Client: The target is the Gcp-like domain-containing protein from the Parcubacteria group: MYLVIDVTTENPQLILYQSKKMIATYSWSGISDLSEKLLVEIDKFLAVNKIKLADVKKFRAKTNPRFMMTSNIVKTTVSILKWANG

The starting nanobody, numbered sequentially like the target, is: DVQLVESGGGLVQAGGSLRLSCAASGFTLYNYYMYWGRQAPGKGREWVSGIISVFGVTAYASSVKGRFTISRDNAKNTLYLQMNNLKPEDTALYYCVKANLDGPRSPYELSDNDYWGQGTQVTVSS

Predicted complex (target, then binder):
Amino acid sequence: MYLVIDVTTENPQLILYQSKKMIATYSWSGISDLSEKLLVEIDKFLAVNKIKLADVKKFRAKTNPRFMMTSNIVKTTVSILKWANG
Amino acid sequence: DVQLVESGGGLVQAGGSLRLSCAASGFTLYNYYMYWGRQAPGKGREWVSGIISVFGVTAYASSVKGRFTISRDNAKNTLYLQMNNLKPEDTALYYCVKANLDGPRSPYELSDNDYWGQGTQVTVSS
């Protein structure tokens, strides 16, 4: 199972895949408070789908160079989640 | 504004215990990666222990693993470090730190761009 964090637009999106099949998605509006919200939104999304952080074997960031701050937040969050799961 | 206020330091004999507290204000601690750093006299800063608050996932430097326990109380917006079996080499100024996720970083990496508290002194006598 793997998690995609997509911040290519101003509507961040979380997507869960199992064996190339999208099994869940969630989106919210706004990127101005992303550094405060991102970890909590990931926890909520996993909990609603009855998935533990340990069950997520791969993390991917989808970023947009026009949103440099947002891209850095997501890339760093992915690094920390990989560390927490390794 | 972000504020981190450490307390609970003091003088303790080797083998003793202390519990450090860090009262956070201006942000919700639960939302962040938080860590403790320390600086011994005449030495650089050292990463000690970290917690991803929402997941409760913890990690420790090898020098403190098995002796120190990081925790948090979300209702009190407070980070803790329980330090047991203290040794003279644990003598340092201990800092509570809120990790800044706005720039590139790796785990276990200290950053001057993180939000650092003022520190609380721990002195372990032999």

Consultant: All structures and binding outcomes here are computed, not measured.

Client: I'm thinking about asparagine in place of the binder's Tyr33 in CDR1, plus isoleucine for Leu101 and leucine for Ser106 in CDR3. Tyr33 rests against target Ile80 and Trp83, Leu101 meets Thr76, and Ser106 grazes Ser79. Worth it?

Consultant: Probably not; binding is predicted to fall sharply, with no reliable placement on the target. Asparagine may be too small and polar to cover Ile80 and Trp83.

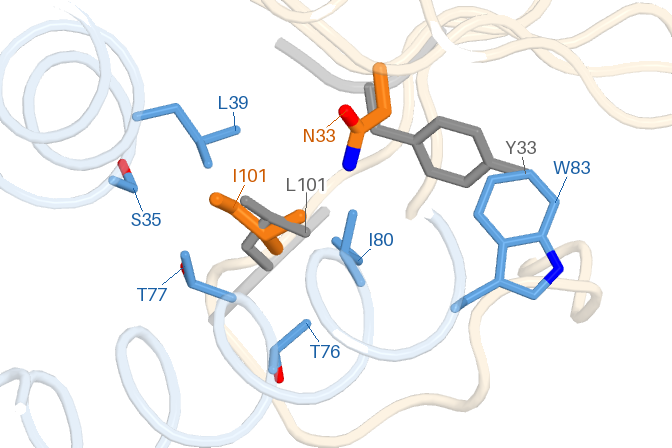
Isoleucine for Leu101 and asparagine for Tyr33 near target Thr76, Ile80 and Trp83, with old side chains gray, new ones orange and target residues blue. Dashes in these pictures mark polar contacts in a single prediction; the discussion ignores those that don't recur across predictions.

Client: Next are tyrosine in place of Ile52 and leucine for Val57 in CDR2, with serine for Pro107 in CDR3. Ile52 touches target Ile80, Trp83 and Ala84, Val57 touches Ala84, and Pro107 touches Trp83. Is affinity enhanced over the start?

Consultant: No, predicted affinity is greatly diminished, and the binding position is uncertain. Tyrosine may crowd the nonpolar patch, while serine gives up proline's rigidity.

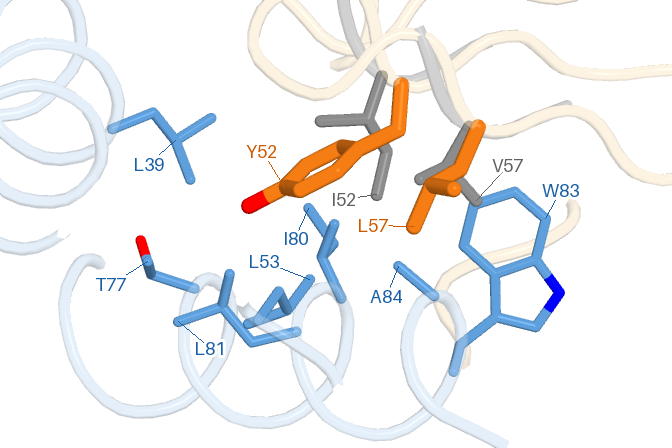
Tyrosine for Ile52 and leucine for Val57 near target Ile80, Trp83 and Ala84.

Client: Would asparagine in place of Tyr32, arginine for Phe55 and aspartate for Gly103 damage the interface? In CDR1, Tyr32 meets target Glu36; in CDR2, Phe55 meets Asp43, Leu53 and Leu81; in CDR3, Gly103's backbone hydrogen-bonds to Thr76.

Consultant: Yes, predicted binding suffers, and no dependable complex emerges. Putting a charge against those leucines could be costly, even with Asp43 nearby.

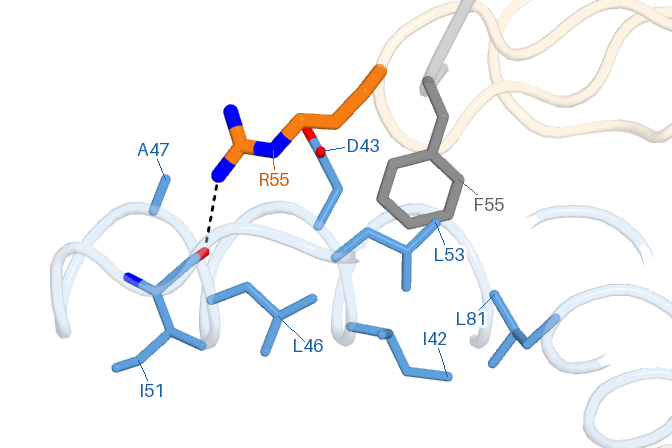
Arginine for Phe55 near target Asp43, Leu53 and Leu81.

Client: Is threonine in place of Ile52 worthwhile, with valine for Leu101 and leucine for Pro104? The first two contact the target's Thr76-to-Ala84 stretch, while Pro104 in CDR3 brushes Asn72 and Thr76.

Consultant: Probably not; a steep drop in binding is predicted. The arrangement is too uncertain to assign contacts, but threonine and valine both offer less nonpolar surface than what they replace.

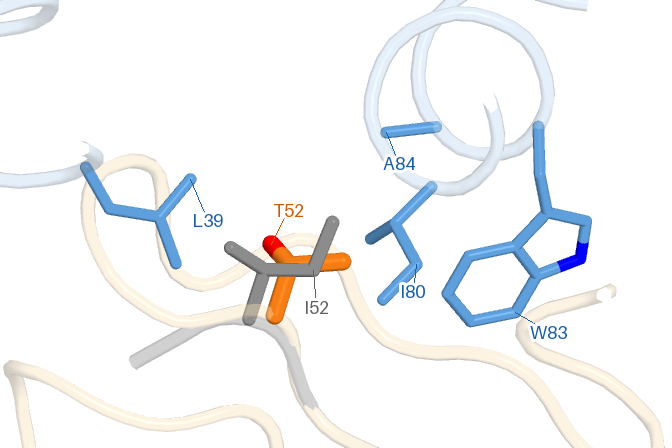
Threonine for Ile52, laid onto the starting pose, near target Ile80, Trp83 and Ala84.

Client: Does glycine in place of Tyr33, with valine for Phe55, enhance affinity? Those rings cover target Ile80 and Trp83, and Asp43, Leu53 and Leu81, respectively.

Consultant: No, computed affinity is much diminished, without a trustworthy bound structure. Removing both rings probably leaves hydrophobic target surface uncovered.

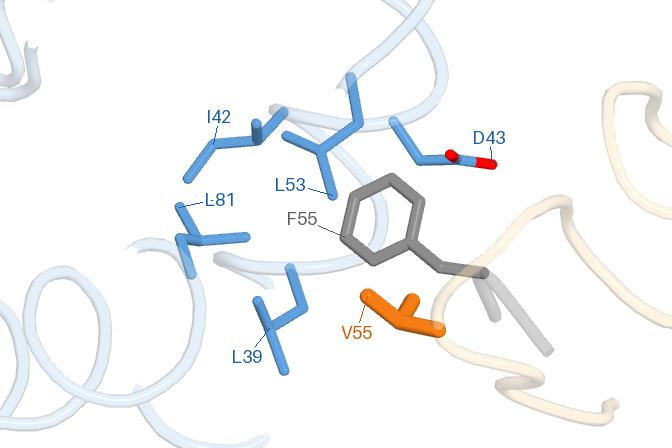
Valine for Phe55 near target Asp43, Leu53 and Leu81.

Client: Would proline in place of Tyr108 and phenylalanine for Asn113, both in CDR3, hurt? Tyr108 leans on target Trp83 and hydrogen-bonds to it; Asn113 has no consistent contact.

Consultant: Yes, binding is expected to suffer badly, and the nanobody finds no convincing position. Proline lacks tyrosine's aromatic ring and hydroxyl, and may also bend the loop.

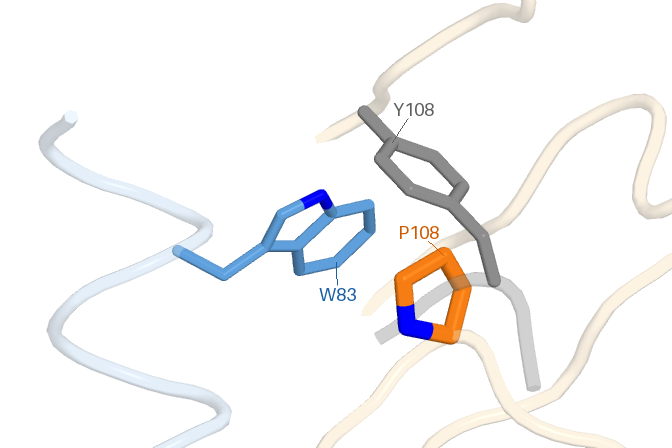
Proline for Tyr108 near target Trp83.

Client: I'm considering leucine in place of Tyr32, which meets target Glu36, and lysine for Val54, which lies in CDR2 against Leu39, Val40 and Asp43. Worth it?

Consultant: Probably not; the predicted loss is large, and the docking is unreliable. Lysine could reach for Asp43, but may fit the neighbouring nonpolar residues poorly.

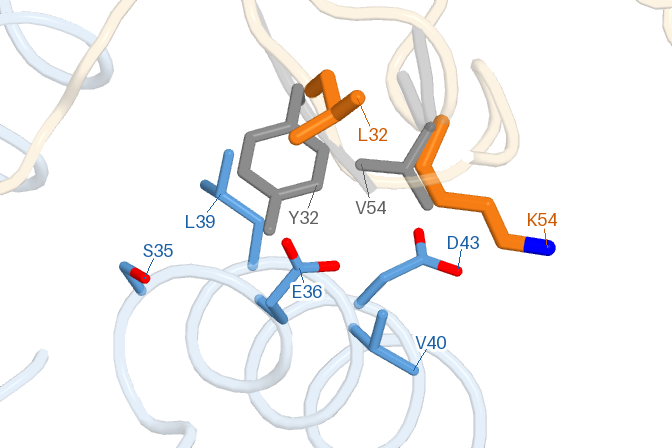
Lysine for Val54 and leucine for Tyr32 near target Glu36, Leu39, Val40 and Asp43.

Client: Do arginine in place of Tyr30, phenylalanine for Tyr32 and serine for Asp102 enhance affinity? Tyr30 in CDR1 skims target Val40 and Asp43, Tyr32 meets Glu36, and Asp102 in CDR3 meets Met69.

Consultant: Yes, predicted affinity is enhanced, making this candidate the current lead. Arg30 forms a salt bridge with Asp43, while Phe32 and Ser102 keep the old contacts. The binder's framework Trp47 now reaches target Trp83, although Tyr108 loses its hydrogen bond there. The charge pairing plausibly helps, but its share can't be separated from the other changes.

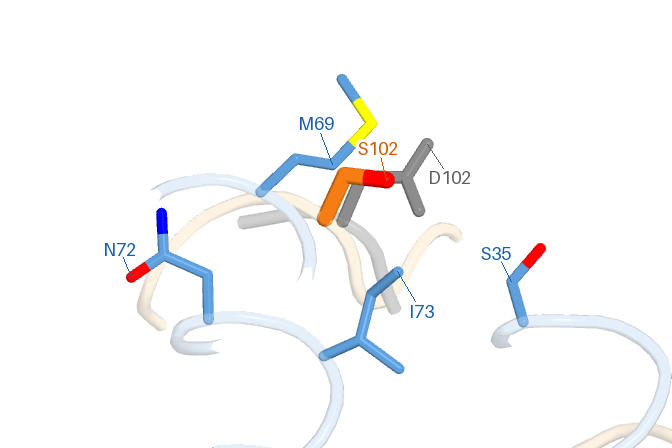
Serine for Asp102 near target Met69, Asn72 and Ile73.

Client: Would valine in place of both Ser53 in CDR2 and Leu110 in CDR3 harm the current lead? Neither touches the target consistently.

Consultant: No, they likely benefit binding in the model, so both carry forward. Neither valine makes steady contact either, so the contacts don't explain the gain.

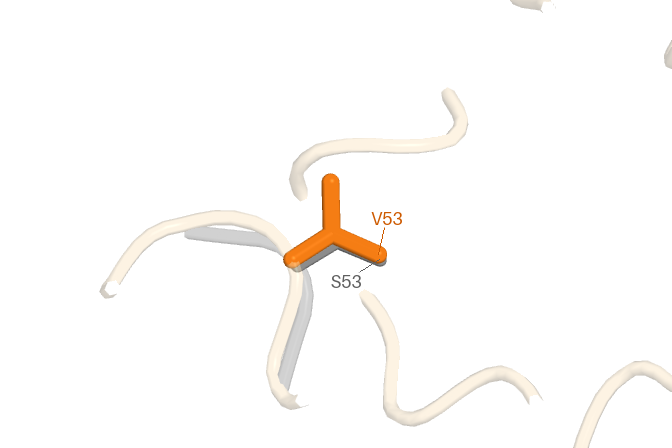
Valine for Ser53, with no target residue close enough to draw.

Client: What about arginine in place of Val57, aspartate for Ser102 and glycine for CDR3's Arg105? They currently touch target Ala84, Met69 and Thr76, respectively.

Consultant: Probably not worthwhile; binding is predicted to fall. Arg57 hydrogen-bonds to Asn85 and the Ala84 backbone, and Asp102 adds Ile73. But Gly105 only grazes the target, and the binder's Leu101 lets go of Thr76 and Ile80. Looser CDR3 packing may outweigh the new bonds.

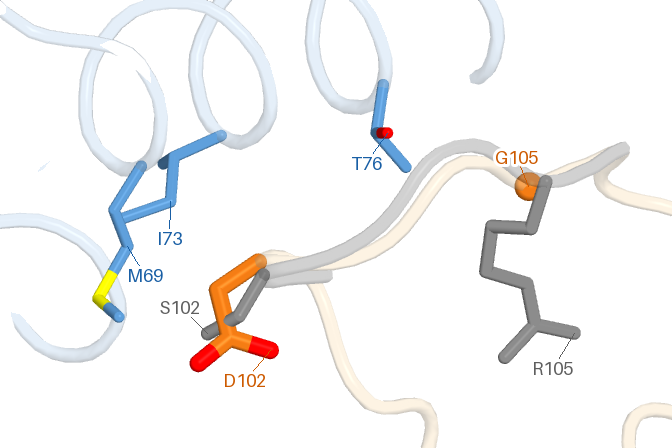
Aspartate for Ser102 and glycine for Arg105 near target Met69, Ile73 and Thr76.

Client: Do phenylalanine in place of Ile52, histidine for Gly103 and valine for Pro107 beat the current lead? There, Ile52 meets target Leu39 and Ile80, Gly103 brushes Asn72 and Thr76, and Pro107 meets Ile80 and Trp83.

Consultant: No, modelled affinity is far lower. Phe52 adds Leu81, the other two keep similar contacts, and the binder's Tyr108 regains its hydrogen bond, but Tyr33 loses target Trp83. The bulkier ring may disturb its neighbours, though the contacts hardly explain so large a drop.

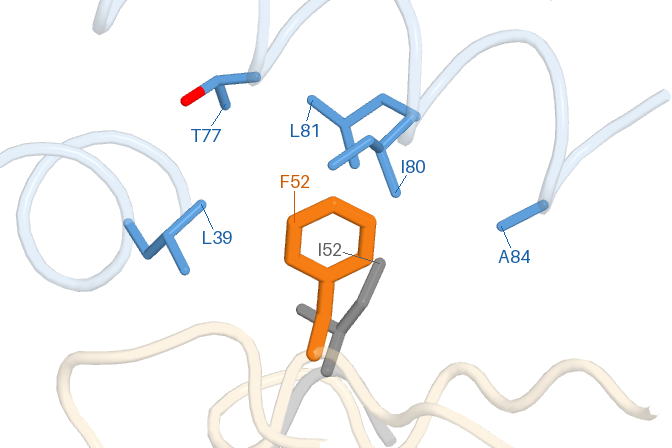
Phenylalanine for Ile52 near target Leu39, Ile80 and Leu81.

Client: Would alanine in place of Phe32, aspartate for Ser102 and glycine for Pro104 damage the interface? They now contact target Glu36, Met69 and Asn72, respectively.

Consultant: Yes, binding likely suffers in the prediction. Ala32 loses Glu36, Asp102 keeps Met69, and Gly104 makes only glancing contact. The binder's Lys98 gains a salt bridge with Glu36, but Trp47 leaves target Trp83 and Leu101 leaves Thr76 and Ile80. Losing the ring at 32 may matter, as may the acid at 102.

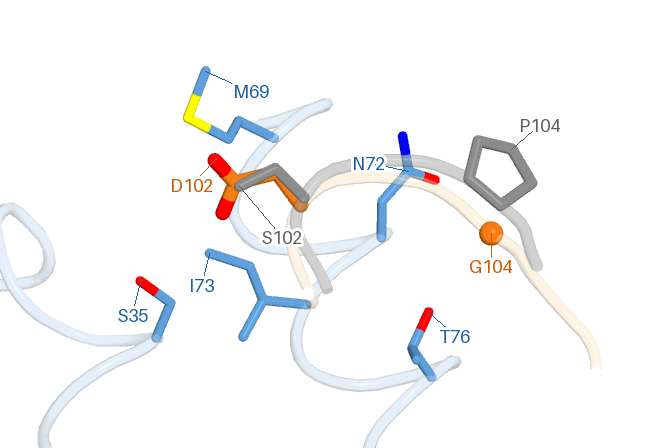
Aspartate for Ser102 and glycine for Pro104 near target Met69, Asn72 and Thr76.

Client: I'm thinking about lysine in place of Ser102, glycine for Pro104 and asparagine for Ser106. The first two touch target Met69 and Asn72; Ser106 has no steady partner. Worth it?

Consultant: Probably, yes. A large gain in binding is predicted, and this becomes the current lead. Lys102 lies against Met69 and Ile73 and makes a backbone hydrogen bond to Asn72. Gly104 just brushes Asn72, and Asn106 stays clear. The binder's Ile52 gains Leu81 and Trp83, and Val57 gains Trp83, though Leu101 loses Ile80. Lysine's long hydrocarbon stem may suit Met69 and Ile73, perhaps helped by a more flexible loop.

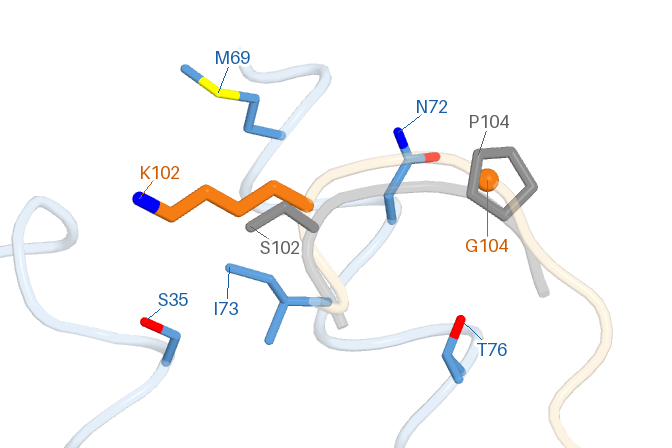
Lysine for Ser102 and glycine for Pro104 near target Met69, Asn72 and Ile73.

Client: Do glutamate in place of Ile52 and tyrosine for Leu101 enhance affinity further? Ile52 now sits among target Leu39, Ile80, Leu81 and Trp83. Leu101 touches Ile73 and Thr76, with a backbone-to-backbone hydrogen bond to Ile73.

Consultant: No, predicted affinity is heavily diminished, and no credible complex forms. Burying a charge in that hydrophobic cluster is probably expensive, and tyrosine may be too bulky at 101.

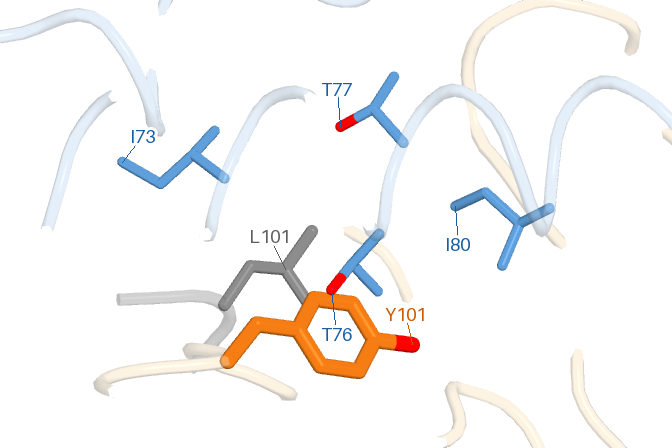
Tyrosine for Leu101, laid onto the current lead's pose, near target Ile73, Thr76 and Ile80.

Client: Would isoleucine in place of Leu101 and threonine for Pro107 do damage? Leu101 holds target Ile73 and Thr76, and Pro107 rests on Ser79 and Ile80.

Consultant: Yes, modelled binding suffers severely. Ile101 keeps both neighbours and adds Ser35, but loses the backbone hydrogen bond. Thr107 trades Ser79 for Trp83, while the binder's Trp47, Ile52 and Phe55 all shed contacts. Both new residues branch close to the backbone, which may reshape CDR3.

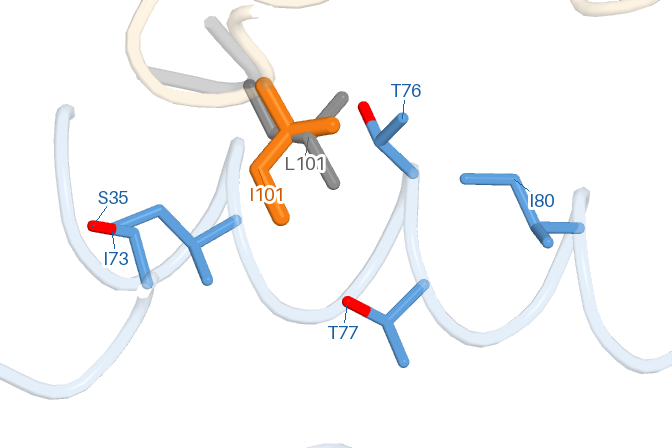
Isoleucine for Leu101 near target Ser35, Ile73 and Thr76.

Client: Is leucine in place of Tyr33 worth trying, with glutamine for CDR2's Ile51 and serine for Gly103? Tyr33 covers target Ile80 and Trp83, Ile51 grazes Trp83, and Gly103 grazes Asn72.

Consultant: Probably not; binding is expected to fall a long way. Leu33 and Gln51 keep similar contacts, but Ser103 drifts clear, and the binder's Leu101 loses its backbone bond to target Ile73. Ile52 and Val57 also shift their contacts. The fit may depend on a flat ring at 33 or glycine's freedom at 103.

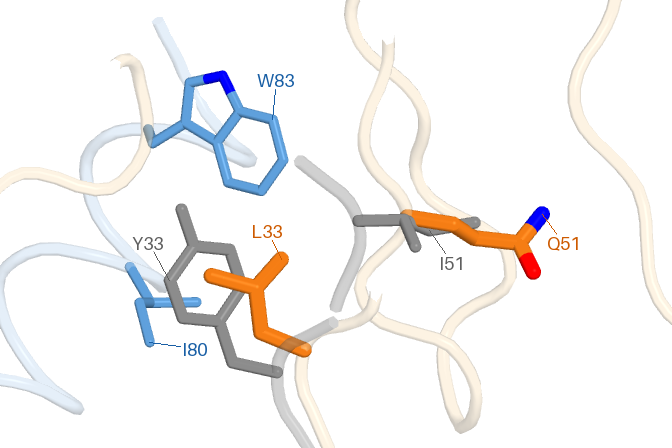
Leucine for Tyr33 and glutamine for Ile51 near target Ile80 and Trp83.

Client: Do arginine in place of Val54, tyrosine for Arg105 and histidine for Tyr108 enhance affinity? Val54 meets target Leu39 and Asp43, Arg105 meets Thr76, and Tyr108 touches and hydrogen-bonds to Trp83.

Consultant: No, computed affinity is greatly diminished. Tyr105 adds a backbone hydrogen bond to Thr76, and His108 preserves the Trp83 interactions. Arg54 forms a salt bridge with Asp43, but the binder's Arg30 loses its own. Target Leu39 also loses contact with positions 52 and 54. The arginine seems to relocate an existing bridge at the expense of packing.

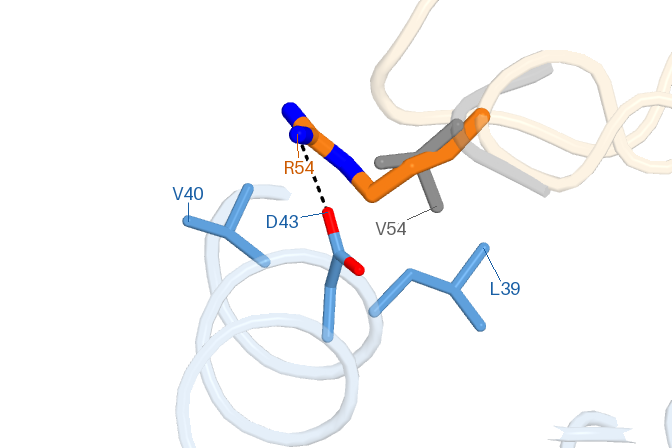
Arginine for Val54 near target Leu39, Val40 and Asp43.

Client: Which design comes out best, and what does this target want?

Consultant: The best carries Arg30, Phe32, Val53, Lys102, Gly104, Asn106 and Val110. It has a confidently modelled interface and is predicted to bind far better than the start: DVQLVESGGGLVQAGGSLRLSCAASGFTLRNFYMYWGRQAPGKGREWVSGIIVVFGVTAYASSVKGRFTISRDNAKNTLYLQMNNLKPEDTALYYCVKANLKGGRNPYEVSDNDYWGQGTQVTVSS

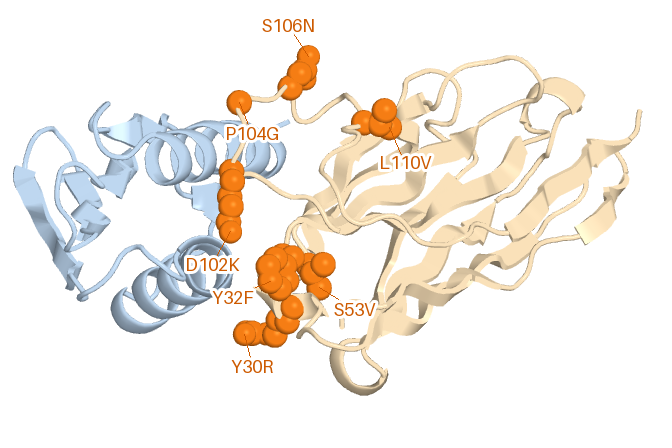
The final complex, with the target pale blue, the binder pale orange and side chains that differ from the start as orange spheres.

Consultant: The predictions favor close nonpolar coverage of the target's helices. On the binder, that means aromatic Tyr33 and Tyr108 at target Trp83, supported by Trp47 and Val57; medium-sized, aliphatic Ile52 among Leu39, Ile80 and Leu81; compact Val54 at Leu39; and Phe55's ring against Leu53 and Leu81. Alongside, they favor an aromatic residue at 32 by Glu36 and arginine at 30 paired with Asp43. In CDR3, they favor Leu101 and long-stemmed Lys102 bonding to Ile73 and Asn72 through the backbone, with Gly103, Arg105 and Pro107 retained.

They argue against charges at 52, 54 or 55, aspartate at 102, shrinking the aromatic residues, and even conservative swaps at 52 or 101. Because the changes come in groups, each preference is an inference, but new polar bonds repeatedly fail to make up for lost packing.